User: The target is a DUF6894 domain-containing protein from Alphaproteobacteria: MPLFRFEVRTPTHVMLTHGMELADHTAARVEAAKRIGTLLHDHAGEVWLDQEWQMDVTNETGLLLYVIQVNTMKSAATQGS
The starting antibody Fv, numbered sequentially along each chain, is: VH: EVQLVESGGGLVQPGGSLRLSCAASGFTLINDYVHWVRQAPGKGLEWVASIHMNTGRTSYADSVKGRFTISADTSKNTAYLQMNSLRAEDTAVYYCARDSVSDPFYWGQGTLVTVSS VL: DIQMTQSPSSLSASVGDRVTITCRASQSVMDELAWYQQKPGKAPKLLIYSASTLQSGVPSRFSGSRSGTDFTLTISSLQPEDFATYYCQQDLYLPFTFGQGTKVEIK

Here is the predicted structure of the unmutated complex.
Amino acid sequence: MPLFRFEVRTPTHVMLTHGMELADHTAARVEAAKRIGTLLHDHAGEVWLDQEWQMDVTNETGLLLYVIQVNTMKSAATQGS
Amino acid sequence: EVQLVESGGGLVQPGGSLRLSCAASGFTLINDYVHWVRQAPGKGLEWVASIHMNTGRTSYADSVKGRFTISADTSKNTAYLQMNSLRAEDTAVYYCARDSVSDPFYWGQGTLVTVSS
Amino acid sequence: DIQMTQSPSSLSASVGDRVTITCRASQSVMDELAWYQQKPGKAPKLLIYSASTLQSGVPSRFSGSRSGTDFTLTISSLQPEDFATYYCQQDLYLPFTFGQGTKVEIK
Repeated sequence: MPLFRFEVRTPTHVMLTHGMELADHTAARVEAAKRIGTLLHDHAGEVWLDQEWQMDVTNETGLLLYVIQVNTMKSAATQGS
Repeated sequence: EVQLVESGGGLVQPGGSLRLSCAASGFTLINDYVHWVRQAPGKGLEWVASIHMNTGRTSYADSVKGRFTISADTSKNTAYLQMNSLRAEDTAVYYCARDSVSDPFYWGQGTLVTVSS
Repeated sequence: DIQMTQSPSSLSASVGDRVTITCRASQSVMDELAWYQQKPGKAPKLLIYSASTLQSGVPSRFSGSRSGTDFTLTISSLQPEDFATYYCQQDLYLPFTFGQGTKVEIK
């Protein structure tokens, strides 16, 4: 089974996995979505401080395969609050 | 035989520099992360820095950021830790560890760094 | 940073005893927890990774388990070579963080 790594970088967090055997690339995209969901859940208070989170999905050689990017922004009505 | 060997440790004065090496034999590091973890005498373990050998992606502990630089030479199957502006609190045994996608961590034997006047 | 709180800090036991060491993470680390054995003057030796997976070449008397953020290393029947210091480590988030250690001594 192919091997994948998942890495997230933010100003306040870095997540690194040792790798995961998954059936195919579809499974890797699903797992990436699940992992970013868990990180958002666990760090919900911080996502508004960092405002940019990026997960990279790579193969075992470090080749970038997929990216999930999460961004938050405040509207003009709330800027400065 | 699979080996991961640290070298370059020694006695140095505060403010000095050392370069540690982490050389692999019996396997190649190109697809791996290499981590440096240190242990002060009589104390626990502290992660210091990491590099992906192929891509050059790095991360550092806050305690060493700006003073230490981790690097890779894939042609020599070796990672390096350049340690500048050394302080007494950097005194420790420095281990390198191989982090393969398919295998758990494999640790070297360690090299002692002593920072003392 | 994730705090890894390890308990007890030391214990005394006899050969043949069942030994249990616990480690609590300050927040979820999923199953990304490793257990290490360290003897004086030696590098840490990996025993368990992914919370419960036994490393190749490690005796089956070692086992690991997880309940939420609580992790347990169990030695079912302590042997003379098992007297050492044991550490847990989370490896999901950088910085990787370690428990303070549990020293297992001869009673």
Where does it sit?

Model: The heavy chain meets target strand residues R5 and E7 and the loop at E60 and T61. The light chain runs along target V14 to L16 and reaches the helix carrying T38 and D42. Both touch target H18. All structures and binding effects here are computed, not measured in a laboratory.

User: Do heavy S100R, heavy S102A and light L94M together improve binding?

Model: Yes, predicted binding goes up, making this variant the incumbent. In CDR-H3, A102 forms a backbone hydrogen bond with target H18, where serine only grazed target L3. Heavy D103 also bonds to H18, while R100 makes little contact. In CDR-L3, M94 keeps leucine's hold on target V14 and extends to L16. Either gain could contribute.

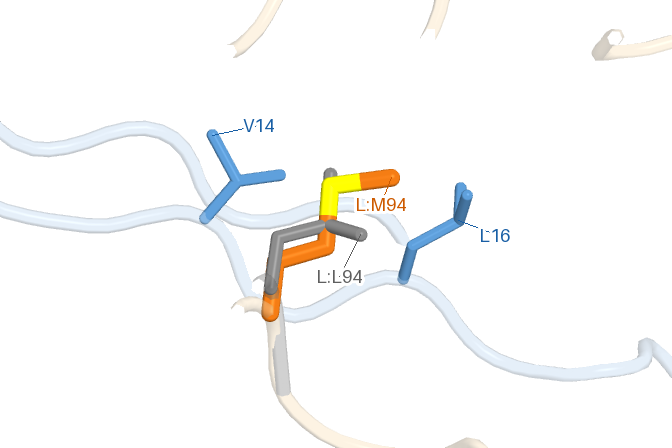
Light L94M beside target V14 and L16, with the old side chain gray, the new one orange and target residues blue. The close-ups each come from a single predicted structure, whose polar contacts are dashed; only those that persist from model to model count as bonds in the text.

User: Compare heavy H35I, light Q27W and light L92F with the incumbent: which binds more tightly?

Model: The incumbent, by prediction. Light L92 lies against target M15 and pairs backbones with L16, whereas the bulkier phenylalanine meets helix residues R35 and L39. Light W27 trades glutamine's hydrogen bond to target H43 for contact with D42, and heavy I35 loses a faint touch on target L16. Light M94's backbone bond goes too, suggesting disturbed strand pairing.

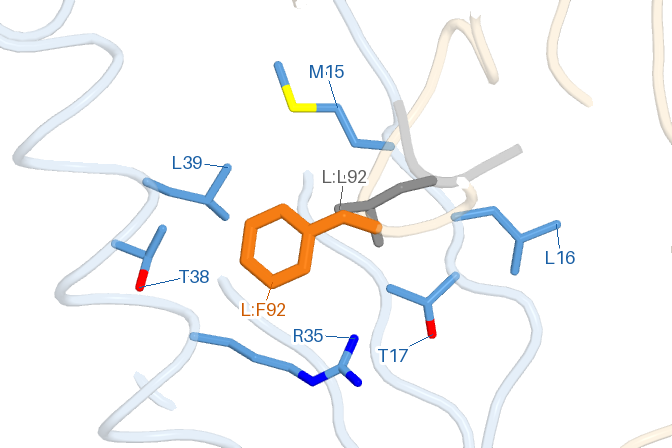
Light L92F with target M15, L16, R35 and L39.

User: For heavy Y33F with light L92V, which way does binding move?

Model: Downward, in the prediction. Light V92 preserves leucine's contacts. In CDR-H1, F33 still rests against target R5 and L16 but lacks the hydroxyl that bonded to E7. That is the likelier cost, though the smaller valine may share it.

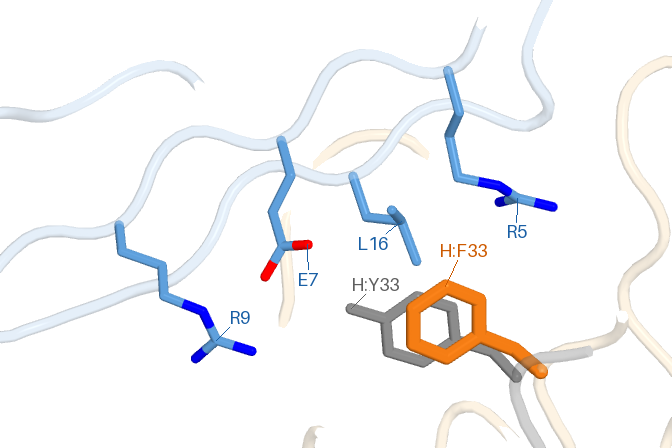
Heavy Y33F with target R5, E7 and L16.

User: Would you keep or drop heavy R100K, heavy A102G and light L92F?

Model: Drop them; predicted binding suffers. Heavy K100 remains marginal, and the more flexible G102 loses the backbone bond to target H18. Light F92 again leaves the strand for the helix, here target R35 and T38, so the ring seems a poor fit.

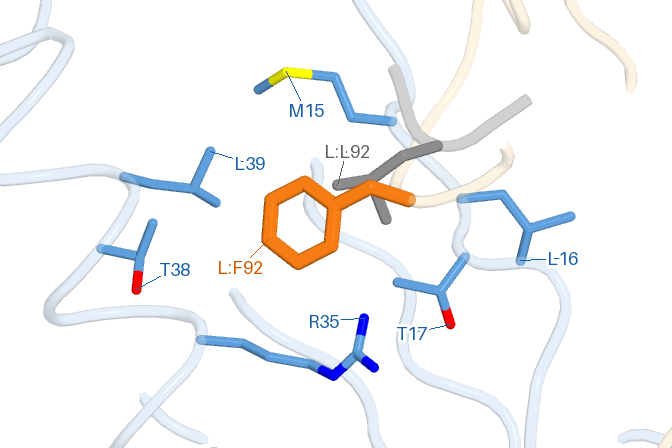
Light L92F with target M15, L16, R35 and T38.

User: Are heavy T58I, heavy D99E and light M30G together beneficial, detrimental or neutral?

Model: Detrimental, as modelled. In CDR-H3, the longer E99 keeps the salt bridge to target R5 but loses the backbone hydrogen bond. Heavy I58 gives up a backbone bond to target R9, and light G30 has no side chain to cover target T38. Any of these losses could matter.

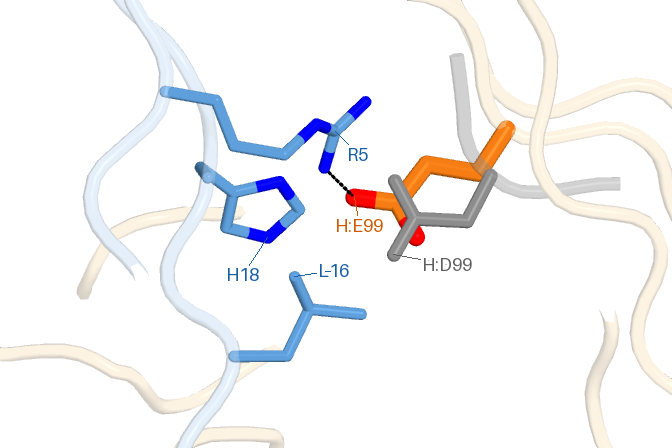
Heavy D99E with target R5, L16 and H18.

User: Does combining heavy H52R, A102I and D103N help?

Model: No, it is predicted to bind worse. In CDR-H2, a barely engaged histidine becomes a positive charge near target R5, probably a repulsive one, and heavy Y33 and D99 each lose a contact with R5. Heavy I102 meets target L3 and G19, but it and N103 both lose their bonds to H18. New hydrogen bonds from heavy V101 and light E32 apparently cannot compensate.

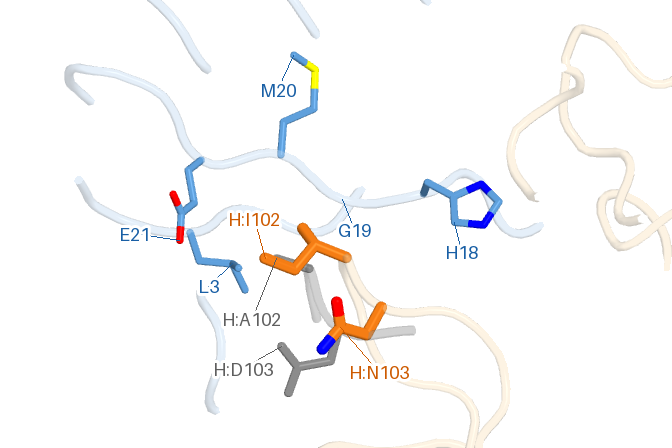
Heavy A102I and D103N with target L3, H18 and G19.

User: Which binds more tightly, the incumbent or a variant with light S28G and L33F?

Model: The variant, by a large predicted margin, and it takes over. In CDR-L1, S28 only skimmed target D42, while G28 makes a backbone hydrogen bond to H43. Light F33 has no lasting target contact, yet light E32 gains a bond to target H18's backbone and light Y93 one to target H13. Glycine's flexibility or phenylalanine's bulk may reseat the loop.

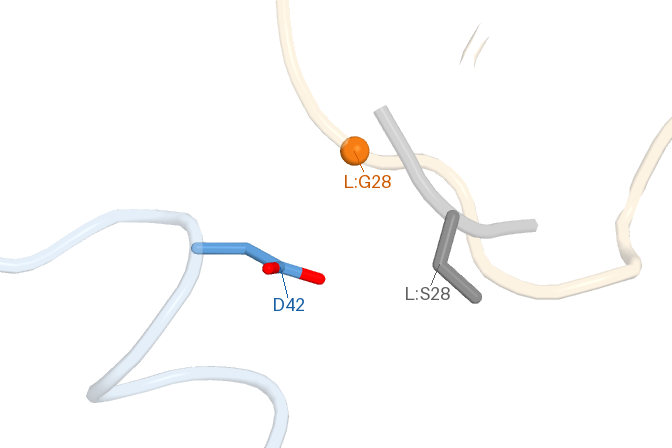
Light S28G beside target D42.

User: In which direction do heavy D99S, light D91T and light Y93V take binding?

Model: Sharply downward, the prediction says. Neutral heavy S99 loses the salt bridge and backbone bond to target R5, and light T91 loses aspartate's bond to target H18. Light V93 still touches target H13 and M15, but lacks tyrosine's hydrogen bonds and its reach to H43 and E46. Polar anchors thus disappear across the site.

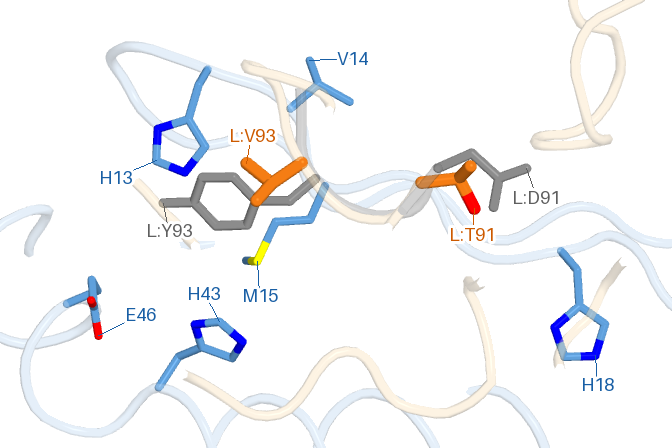
Light Y93V and D91T with target H13, M15, H18, H43 and E46.

User: Keep or drop light G28Q, E32D and F96Y?

Model: Drop them; expected binding falls steeply. Light Q28 loses the bond to target H43. The shorter D32 forms a salt bridge with target R35 but leaves T17 and H18, and heavy A102 and light D91 lose their H18 bonds too. Light Y96's new hydroxyl bonds to target L16's backbone, but the gains seem outweighed by the losses around H18.

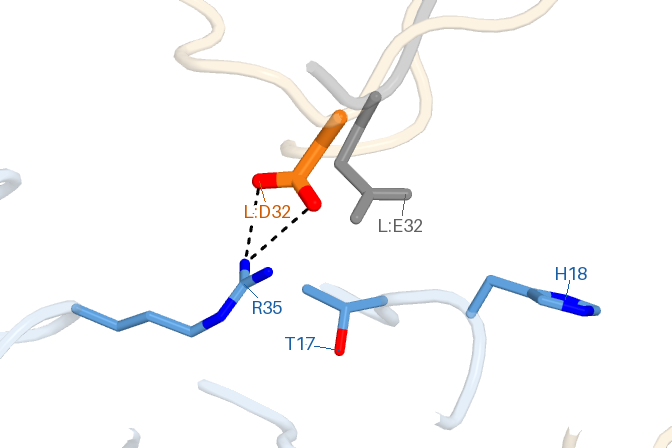
Light E32D with target T17, H18 and R35.

User: What label fits heavy D103E with light T53S?

Model: Neutral by prediction, so the incumbent stays. Heavy E103 loses the backbone bond to target H18, and heavy S59 its bond to target R9, suggesting both are dispensable here. Light position 53, in CDR-L2, has no stable target contact with either residue.

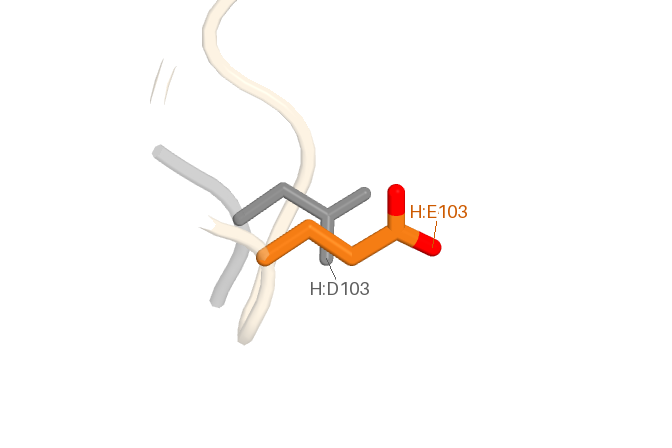
Heavy D103E, with no target residue near enough to draw.

User: Is binding better with heavy R57K, light S50V and light T53S?

Model: Yes, modelled binding rises, giving a new incumbent. In CDR-H2, K57 keeps arginine's salt bridges to target E7 and D56, without the close approach of like charges at R9. Light V50 adds a nonpolar contact with target H18 that serine lacked, and light E32 gains a salt bridge to target R35, though some packing is lost elsewhere. Light S53 stays out of contact, so the other changes are likelier contributors.

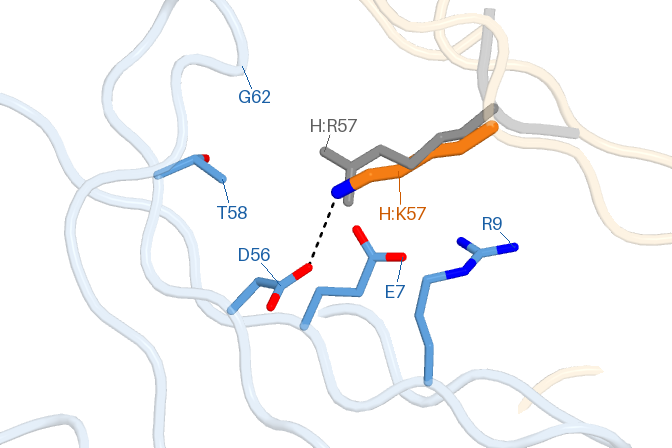
Heavy R57K with target E7, R9 and D56.

User: How does light G28S with M94L compare with the incumbent?

Model: The incumbent is predicted to bind more tightly. Restoring serine swaps the bond to target H43 for one to D42, and restoring leucine gives up target L16. Light E32 loses its R35 salt bridge, and light Y93 shifts its hydrogen bond from target E46 to H43. This supports the glycine and methionine as a pair without separating them.

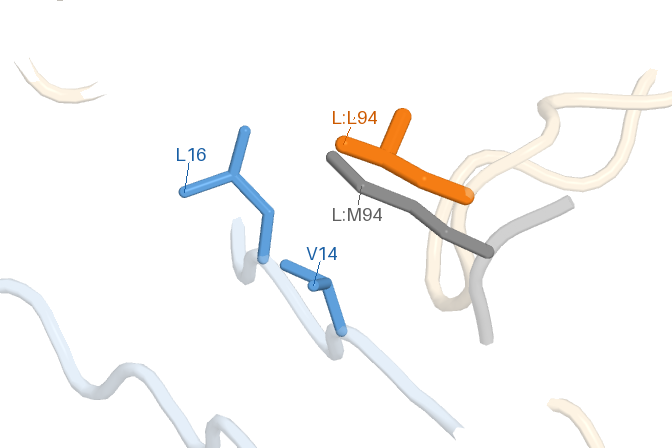
Light M94L beside target V14 and L16.

User: Where does binding go with heavy V101A, heavy F105L and light L92K?

Model: Far downward in the prediction, with no reliable placement of the antibody, so new contacts are unknown. Heavy V101 nestles among target R5, G19 and E60, and heavy F105 lies against target H18. Shrinking both plausibly weakens that packing, while light K92 puts charge where leucine meets nonpolar target M15.

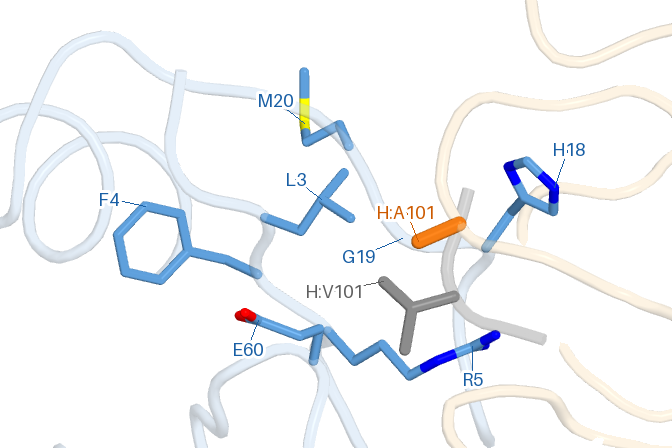
Heavy V101A with target R5, G19 and E60.

User: Would you keep light G28P with Y93D?

Model: No, predicted binding suffers badly, and the docking is too uncertain to read. Proline stiffens the loop and lacks a backbone NH, which may end the bond to target H43. Aspartate removes tyrosine's broad contact and could repel target E46. Both explanations are inferences from the incumbent's structure.

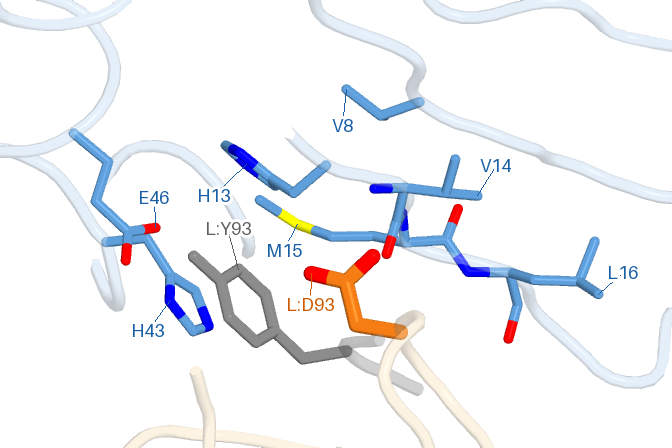
Light Y93D, laid onto the earlier design's pose, with target H13, M15, H43 and E46.

User: How would you label heavy Y33M, T58S and D99E?

Model: Strongly detrimental, as computed. Without the ring and hydroxyl, heavy M33 only brushes target R5 and L16 and loses E7. Heavy E99 again keeps the salt bridge to R5 but not the backbone bond, while S58 remains peripheral. Heavy A102 also loses target H18 and M20, so the disruption appears to spread along CDR-H3.

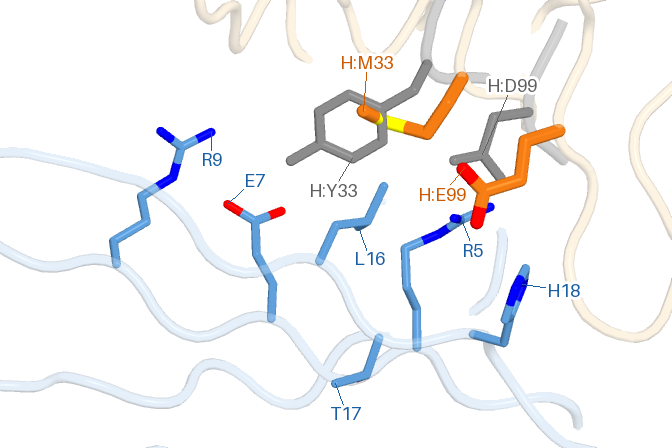
Heavy Y33M and D99E with target R5, E7, L16 and H18.

User: Which design is best overall?

Model: The incumbent, carrying heavy R57K, S100R and S102A and light S28G, L33F, S50V, T53S and L94M. Its modelled interface is confident, and it is predicted to bind far better than the start: VH: EVQLVESGGGLVQPGGSLRLSCAASGFTLINDYVHWVRQAPGKGLEWVASIHMNTGKTSYADSVKGRFTISADTSKNTAYLQMNSLRAEDTAVYYCARDRVADPFYWGQGTLVTVSS VL: DIQMTQSPSSLSASVGDRVTITCRASQGVMDEFAWYQQKPGKAPKLLIYVASSLQSGVPSRFSGSRSGTDFTLTISSLQPEDFATYYCQQDLYMPFTFGQGTKVEIK

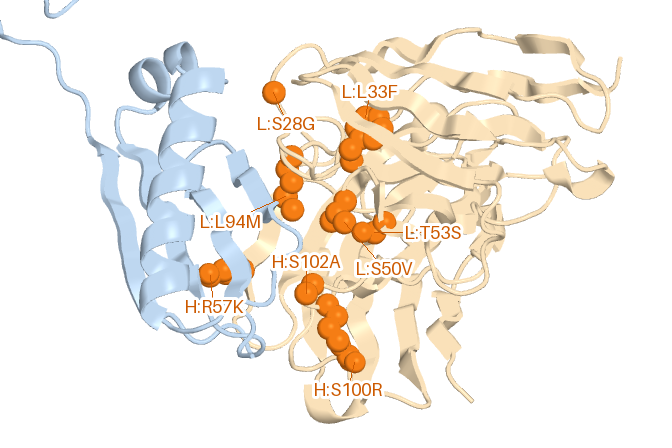
The final complex, with the target pale blue, the binder pale orange and side chains that differ from the start as orange spheres.

User: What does this target want from a binder?

Model: Changes always come in groups here, so individual preferences are inferred. On the heavy chain, the predictions favor aspartate at 99 for target R5, tyrosine at 33 for E7, and lysine at 57 for E7 and D56. Around target H18 and G19, they favor nonpolar heavy V101, A102 and F105 and light V50, plus light E32, which bonds to H18 and reaches R35.

Along target V14 to L16, they favor backbone pairing by aliphatic light L92 and M94. Light Y93 supplies a ring and hydroxyl spanning target H13 to E46, and glycine at light 28 offers its backbone to target H43.

They disfavor extra positive charge near target R5, a ring or charge at light 92, lengthening heavy D99, shortening light E32, and replacing either tyrosine anchor.